# Nanobody mutations against a bacterial nucleotidyltransferase domain protein

The target was a bacterial polymerase beta nucleotidyltransferase domain-containing protein, possibly just one domain of it.

Target sequence: MTLLQRLDRERVERREALRLEVRQQLRDVLRRLNPASEVVIFGSVAEPFHFTETSDIDLALAAEPAGLSIYQLTGLLAEEMGRPVDVILLSECRFRDRILEEGELWTLPR

Starting nanobody, numbered sequentially rather than by an antibody scheme: QVQLQESGGGLVEAGGSLRLSCLGSGLITVFIATGWFRQAPGKEREFVASISRSGRKTNYADSVKGRFTISRDNAKNTVYLQMSSLKPEDTAVYYCAGVYETGLVVWGQGTQVTVSS

Here is the predicted structure of the unmutated complex.
Amino acid sequence: MTLLQRLDRERVERREALRLEVRQQLRDVLRRLNPASEVVIFGSVAEPFHFTETSDIDLALAAEPAGLSIYQLTGLLAEEMGRPVDVILLSECRFRDRILEEGELWTLPR
Amino acid sequence: QVQLQESGGGLVEAGGSLRLSCLGSGLITVFIATGWFRQAPGKEREFVASISRSGRKTNYADSVKGRFTISRDNAKNTVYLQMSSLKPEDTAVYYCAGVYETGLVVWGQGTQVTVSS
Repeated sequence: MTLLQRLDRERVERREALRLEVRQQLRDVLRRLNPASEVVIFGSVAEPFHFTETSDIDLALAAEPAGLSIYQLTGLLAEEMGRPVDVILLSECRFRDRILEEGELWTLPR
Repeated sequence: QVQLQESGGGLVEAGGSLRLSCLGSGLITVFIATGWFRQAPGKEREFVASISRSGRKTNYADSVKGRFTISRDNAKNTVYLQMSSLKPEDTAVYYCAGVYETGLVVWGQGTQVTVSS
């Protein structure tokens, strides 16, 4: 295996490891903020092989978060995660069915 | 660890079709996703397609959408890549990859696909 082949394979592996690391960090932050009992993650963070160093994080909620506005939640998440975070309300999203079908449901402990 | 073995590569004329197979030494359902990457000489290894454990979620690179179809047959412990409308730029070594829940990626040894003009 050439140096270039090894570096390319390692890049794919590193990006997959990054995706899992970001997911764990996101889960920890969401448990502390506790904005809802359930969230749906979608986009590249939910898709093996698709998350990169420049990827943002996509979340969906069924309803307004508890105790703060969706705008406030988005800002806190972006600050904690060190990368852009998009938070949407499923009730207001024209892609609701696709997100529910393709996304990953997380249940947050109280 | 499950080992992956690709087959089905070969020489084909532009516009032709090939089906690649990825067979596991153990159950490929241990992977949360299985997919295909390709690498042409002097180029970076690039994502081609992936399929989830259940088979319900698939993803494709833009360059292959509408021409390639990934599928799985759990009874045969195999993931397939059906390639149609092949172009010379599809020429590459194609690698099967599986990813465990732990993030560990397992690679096959690759199969050569050559598309002549």

All structures and binding outcomes here came from computation, and none was measured.

## CDR1 and CDR2 near the target's loop

The first design combined K57→I in CDR2 with E101→N in CDR3, and it was disfavored by the calculation relative to the starting nanobody, which remained the reference. K57 had formed a salt bridge with target E47 and a hydrogen bond to the backbone of target E102. Isoleucine could make neither, a plausible cause of the decline, since position 101 only grazed target L20 either way.

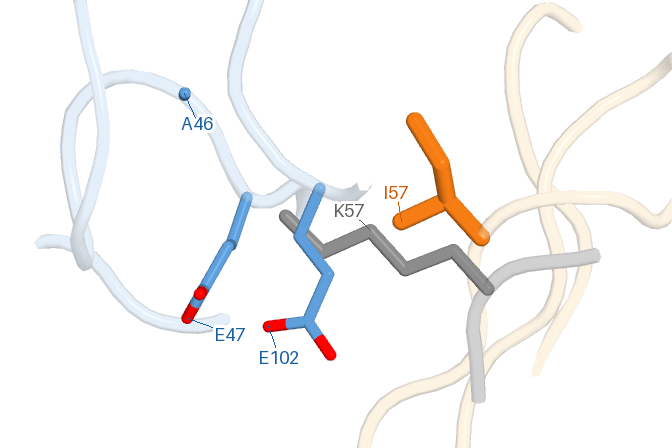
K57→I near target A46, E47 and E102, with the old side chain gray, the new one orange and target residues blue. Only one of the repeated predictions is pictured each time, with dashes for its possible hydrogen bonds; a bond that most other predictions lack is treated as absent in the text.

G35→H in CDR1, together with E101→I, made binding far less likely by the model. G35 had lain just within reach of target F49, and a histidine ring may not have fitted there. The variant had no reliable placement on the target, however, so neither mutation could be singled out.

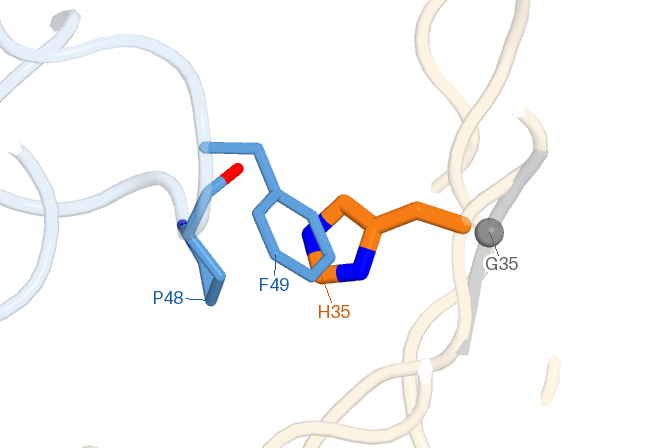
G35→H near target P48 and F49, with the variant laid onto the earlier design's pose.

With I32→V in CDR1 and T102→S in CDR3, the prediction was essentially unchanged, and the reference stayed. The shorter valine gave up the packing of I32 on target P48, while serine brushed target L20 as threonine had. That contact with P48 therefore seemed dispensable.

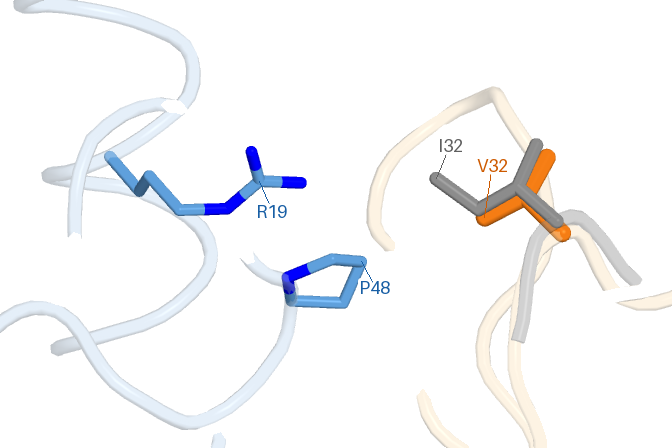
I32→V near target R19 and P48.

A33→Y in CDR1 was neither favored nor disfavored, and was not kept. Alanine had rested on target P48, whereas tyrosine also reached target F49 and hydrogen-bonded to E16 and R19. Meanwhile binder K57 lost its salt bridge, N59 left target H50 and V99 left target E16, so gains and losses may have cancelled.

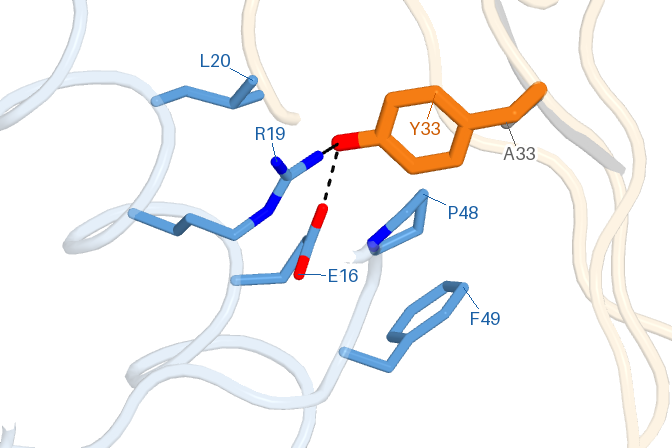
A33→Y among target E16, R19, L20, P48 and F49, with the old binder laid onto the new pose.

## CDR3 and CDR1 along the target's helix

G103→F in CDR3 was favored by the calculation and became the reference. Glycine had scarcely reached target E16 and L20, but the phenyl ring lay against E16, R19, L20 and R23 on the helix. Long charged side chains have nonpolar stems, and together with L20 these probably offered a good bed for a flat ring. Binder S50 also came to rest on target F49.

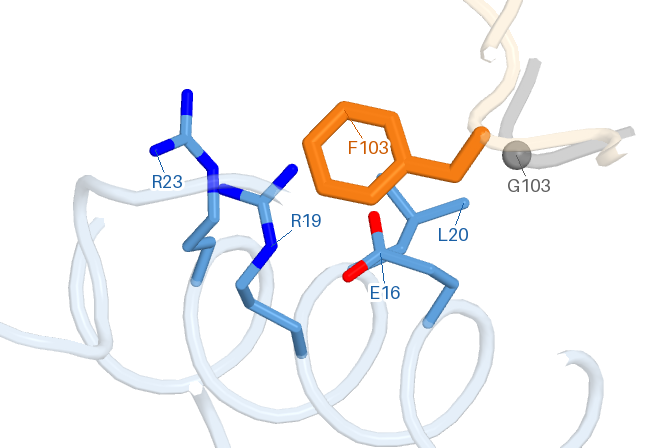
G103→F against target E16, R19, L20 and R23.

The calculation strongly disfavored G35→F combined with F103→I, and yielded no trustworthy complex. This design removed the ring from the helix and again put bulk at position 35, near target F49. Either mutation could have been responsible.

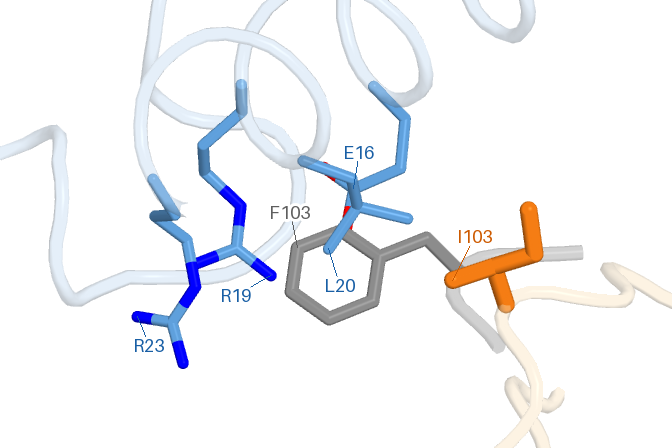
F103→I near target E16, R19, L20 and R23.

A design carrying T34→V in CDR1 and V105→F in CDR3 was much less likely to bind, by the model. Position 34 had no stable target contact in either form, and F105 touched the same target residues as valine: E13, E16 and F49. Elsewhere, binder A33 left target P48, and binder R45 lost its backbone hydrogen bond to target D8 and approached the like-charged R9. The larger ring may have shifted the nanobody, though an internal effect of V34 could not be excluded.

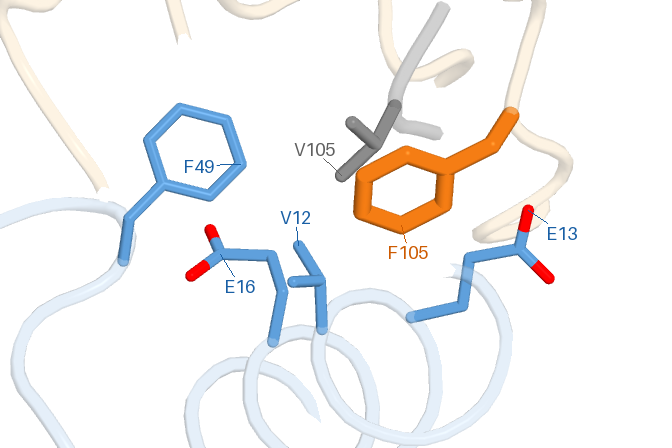
V105→F among target V12, E13, E16 and F49.

Pairing I32→Y with F103→I was heavily disfavored. Position 32, previously only skimming target R19 and P48, now hydrogen-bonded to target E16 and leaned on L20. I103 met target A17 and L20 but no longer covered E16, R19 or R23. The tyrosine's new contacts apparently could not replace the ring's broad coverage, although the two effects were not separated.

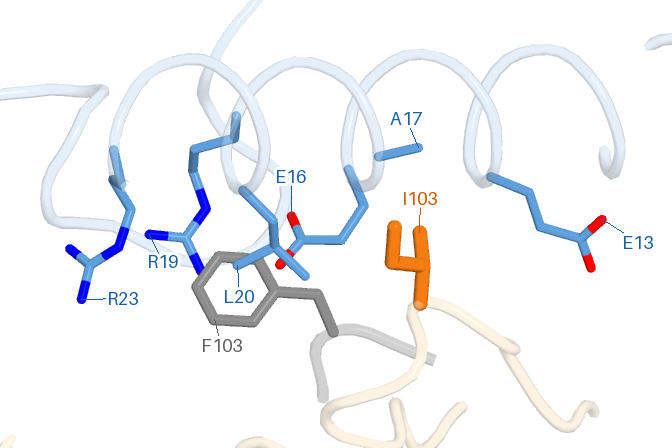
F103→I near target E16, A17, R19, L20 and R23.

## CDR3 around target F49 and the helix

On its own, V99→P made the nanobody far less likely to bind in the model, and no dependable pose emerged. V99 had packed against target F49. Proline restricts the backbone and lacks an amide hydrogen, so it may have distorted the base of CDR3.

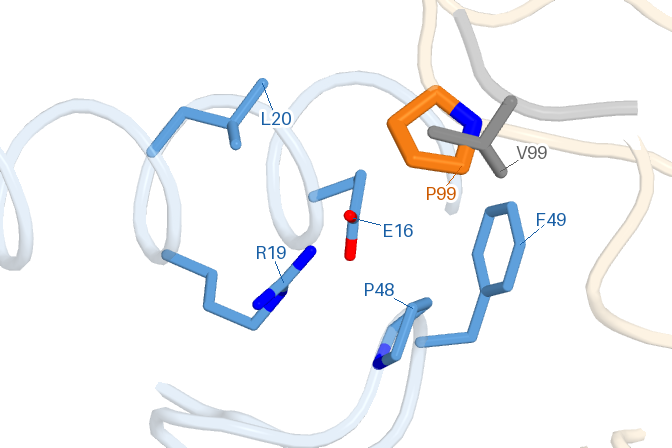
V99→P near target E16, R19, L20, P48 and F49.

F103→Y with V105→Y was also strongly disfavored, leaving the binder without a credible placement. The first added a hydroxyl to the ring on the helix. The second put a large ring where valine had fitted against target E13, E16 and F49. Crowding at 105 would agree with the earlier phenylalanine result, but both designs carried a second mutation.

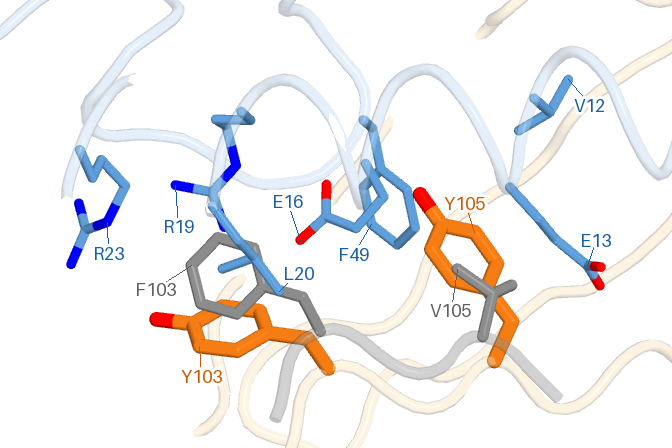
V105→Y and F103→Y near target V12, E13, E16, R19, L20, R23 and F49.

The combination of V99→L and V105→I was more likely to bind, by the model, and became the reference. L99 kept target F49 and extended to E16 and P48, while I105 added target V12 to the contacts valine had made. These modest aliphatic enlargements plausibly filled the space between helix and loop. The pair came out ahead even though F103 left target E16 and binder R45 lost its backbone hydrogen bond to target D8.

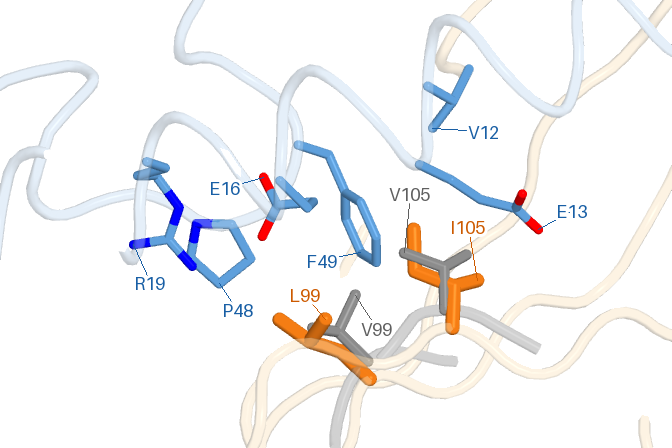
V105→I and V99→L among target V12, E13, E16, R19, P48 and F49.

N59→G in CDR2, accompanied by F103→Y, was disfavored. Glycine all but lost the contact that asparagine had made with target H50. Y103 lay on target E16, R19 and L20 and hydrogen-bonded to R19 and R23, yet the design still fell behind. The cost may have come from uncovering H50, from placing a polar hydroxyl in the interface, or from both.

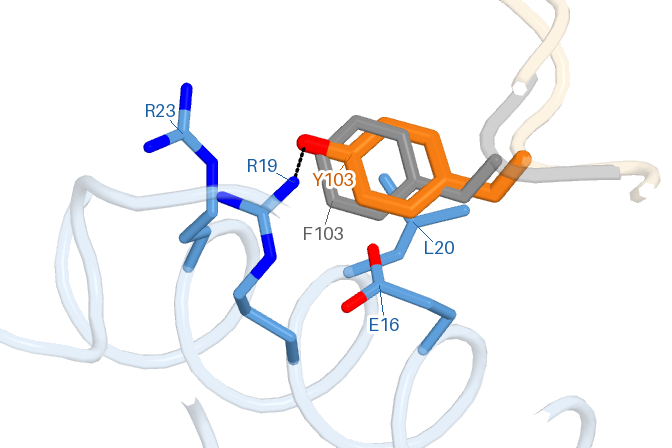
F103→Y against target E16, R19, L20 and R23.

## The outer parts of CDR1 and CDR2

I28→L in CDR1 left predicted binding about where it was, and the reference was retained. Neither of these similar hydrophobic side chains held a contact with the target.

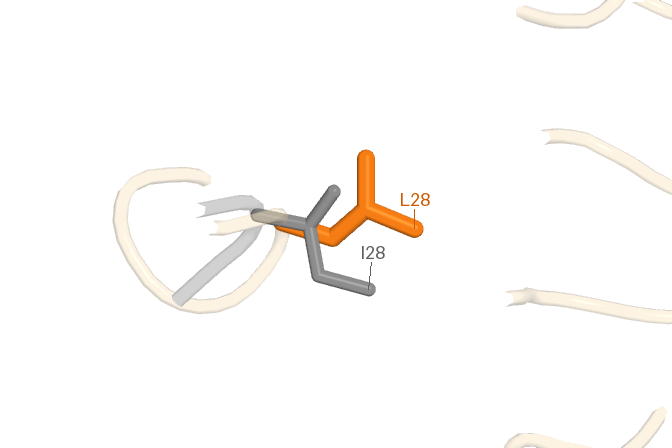
I28→L, with no target residue close enough to be drawn.

The calculation was likewise indifferent to S52→I in CDR2, which was not carried forward. Serine had made no lasting target contact, and the larger isoleucine found none either, so the added nonpolar surface apparently had nothing to cover.

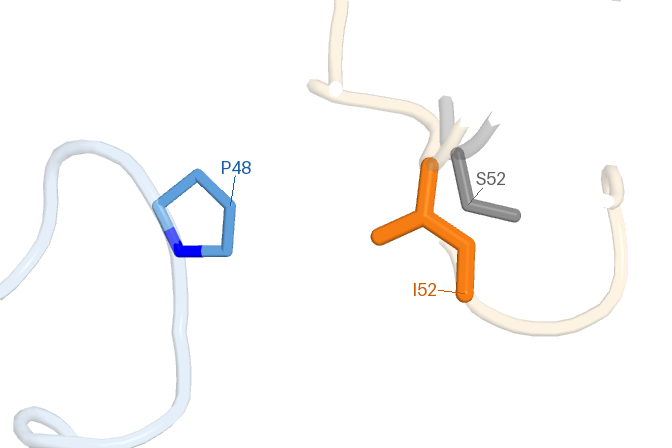
S52→I near target P48.

T29→S in CDR1 made no appreciable difference to the prediction and was also set aside. It removed a methyl group from a residue that stayed clear of the target in both forms.

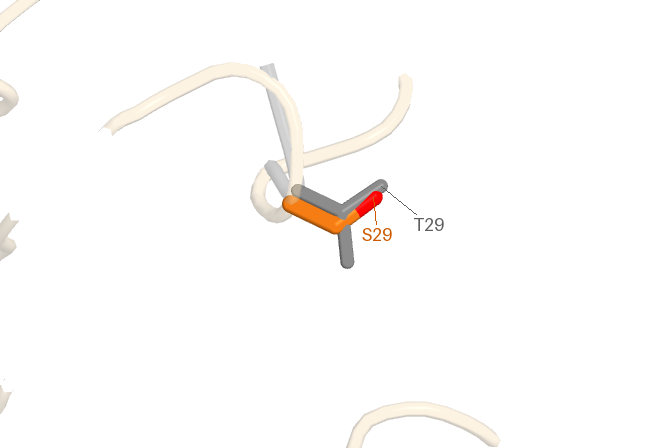
T29→S, with no target residue near enough to show.

## CDR3 and its neighbors at the helix and loop

L99→Q together with F103→Y was far less likely to bind, by the model. Glutamine kept target F49 and hydrogen-bonded to E16 but lost P48, and binder I105 slipped off target V12. Y103 made the same contacts as it had alongside G59. The steeper decline here suggested that a polar amide was a poor substitute for leucine in this largely nonpolar spot.

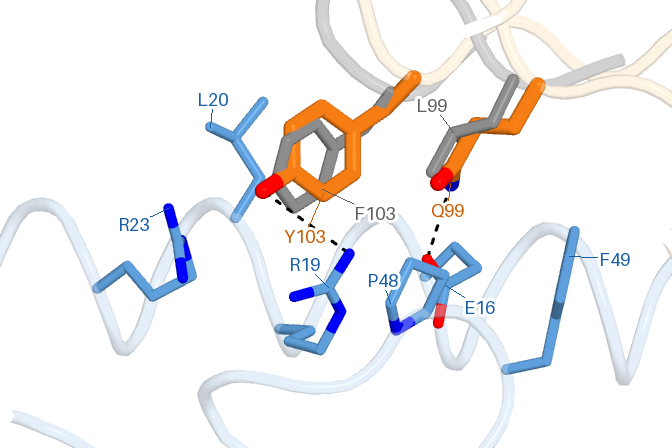
F103→Y and L99→Q near target E16, R19, L20, R23, P48 and F49.

G35→V combined with F103→L was strongly disfavored, and its pose was too uncertain to interpret. Leucine replaced the ring that had covered target R19, L20 and R23. Every design with a side chain at 35 had now lacked a reliable pose, hinting at very little room there, although none changed that position alone.

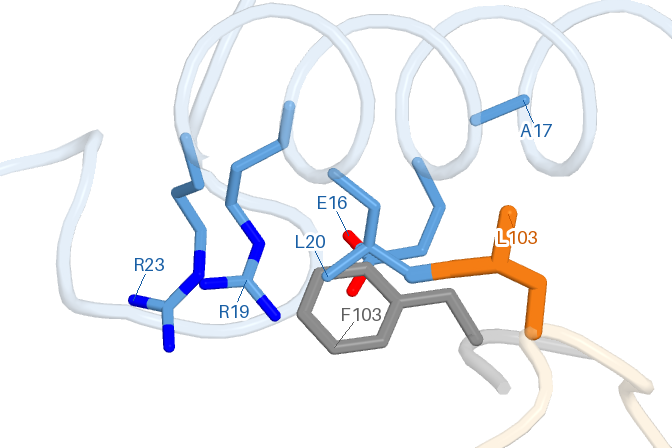
F103→L near target E16, A17, R19, L20 and R23.

Two reversions, F103→G and I105→V, sharply lowered the modelled likelihood of binding. G103 only grazed target E16 and L20, and V105 kept target E13 while losing V12, E16 and F49. Binder R45 regained its backbone hydrogen bond to target D8, but neither that nor the retained L99 appeared to make up for the lost packing.

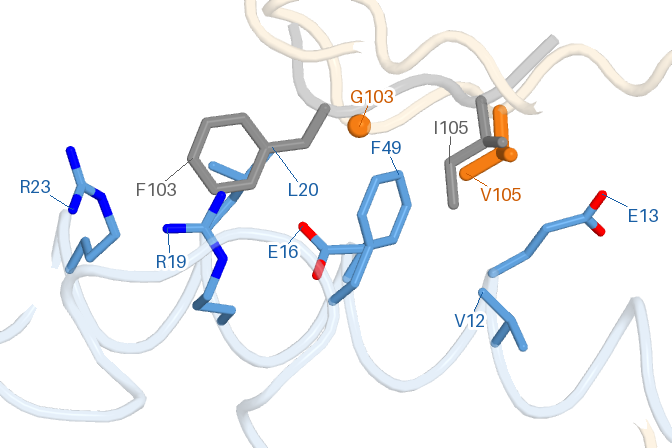
I105→V and F103→G near target V12, E13, E16, R19, L20, R23 and F49.

N59→S in CDR2 with L104→E in CDR3 was favored by the calculation and became the reference. Where asparagine had simply rested against target H50, serine formed a hydrogen bond with it. Position 104 had no persistent target contact before or after, though glutamate may have suited an exposed site better than leucine. The hydrogen bond was the visible gain, but credit belonged to the pair.

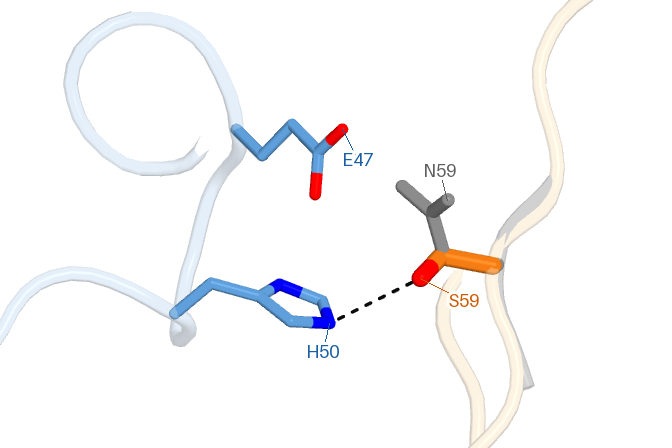
N59→S near target E47 and H50.

## The resulting nanobody

The best design overall carried N59→S, V99→L, G103→F, L104→E and V105→I. It was far more likely to bind than the starting nanobody, by the model, and its interface was predicted with confidence.

Its sequence was: QVQLQESGGGLVEAGGSLRLSCLGSGLITVFIATGWFRQAPGKEREFVASISRSGRKTSYADSVKGRFTISRDNAKNTVYLQMSSLKPEDTAVYYCAGLYETFEIVWGQGTQVTVSS

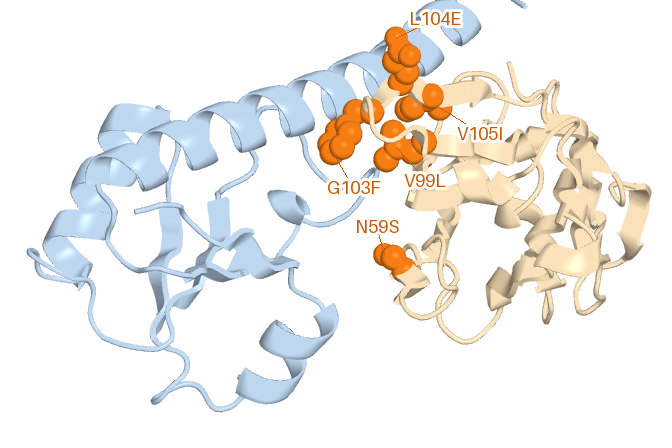
The whole final complex, with the target pale blue, the binder pale orange and side chains that differ from the start as orange spheres.

## What this target wants from a binder

The predictions favored nonpolar CDR3 side chains fitted against the target's helix and neighboring loop. Phenylalanine at binder position 103, covering target E16, R19, L20 and R23, was the only gain traced to a single mutation. Medium-sized aliphatic residues were favored as a pair at 99 and 105, with leucine on target E16, P48 and F49, and isoleucine on target V12, E13, E16 and F49.

Around this core, the calculation favored keeping K57, which hydrogen-bonded to the backbone of target E102, and a small polar serine at 59 for target H50, introduced with E104. Binder A33 rested on target P48, and S50 on F49. The framework contributed too, though it was never mutated. Binder F37 and F47 packed on target F49, while binder Q39, E44 and W107 made polar contacts with target D8, R11 and E13, respectively.

The predictions argued against proline at 99. With less certainty, because the mutations came in pairs, they also disfavored glutamine at 99, aromatic rings at 105, any tested replacement for F103, and giving up the glycine at 35. Mutations at 28, 29 and 52, which did not engage the target, changed little. Added hydrogen bonds were no guarantee of a predicted gain, and the favored designs were those that built or preserved close CDR3 packing on the helix and target F49.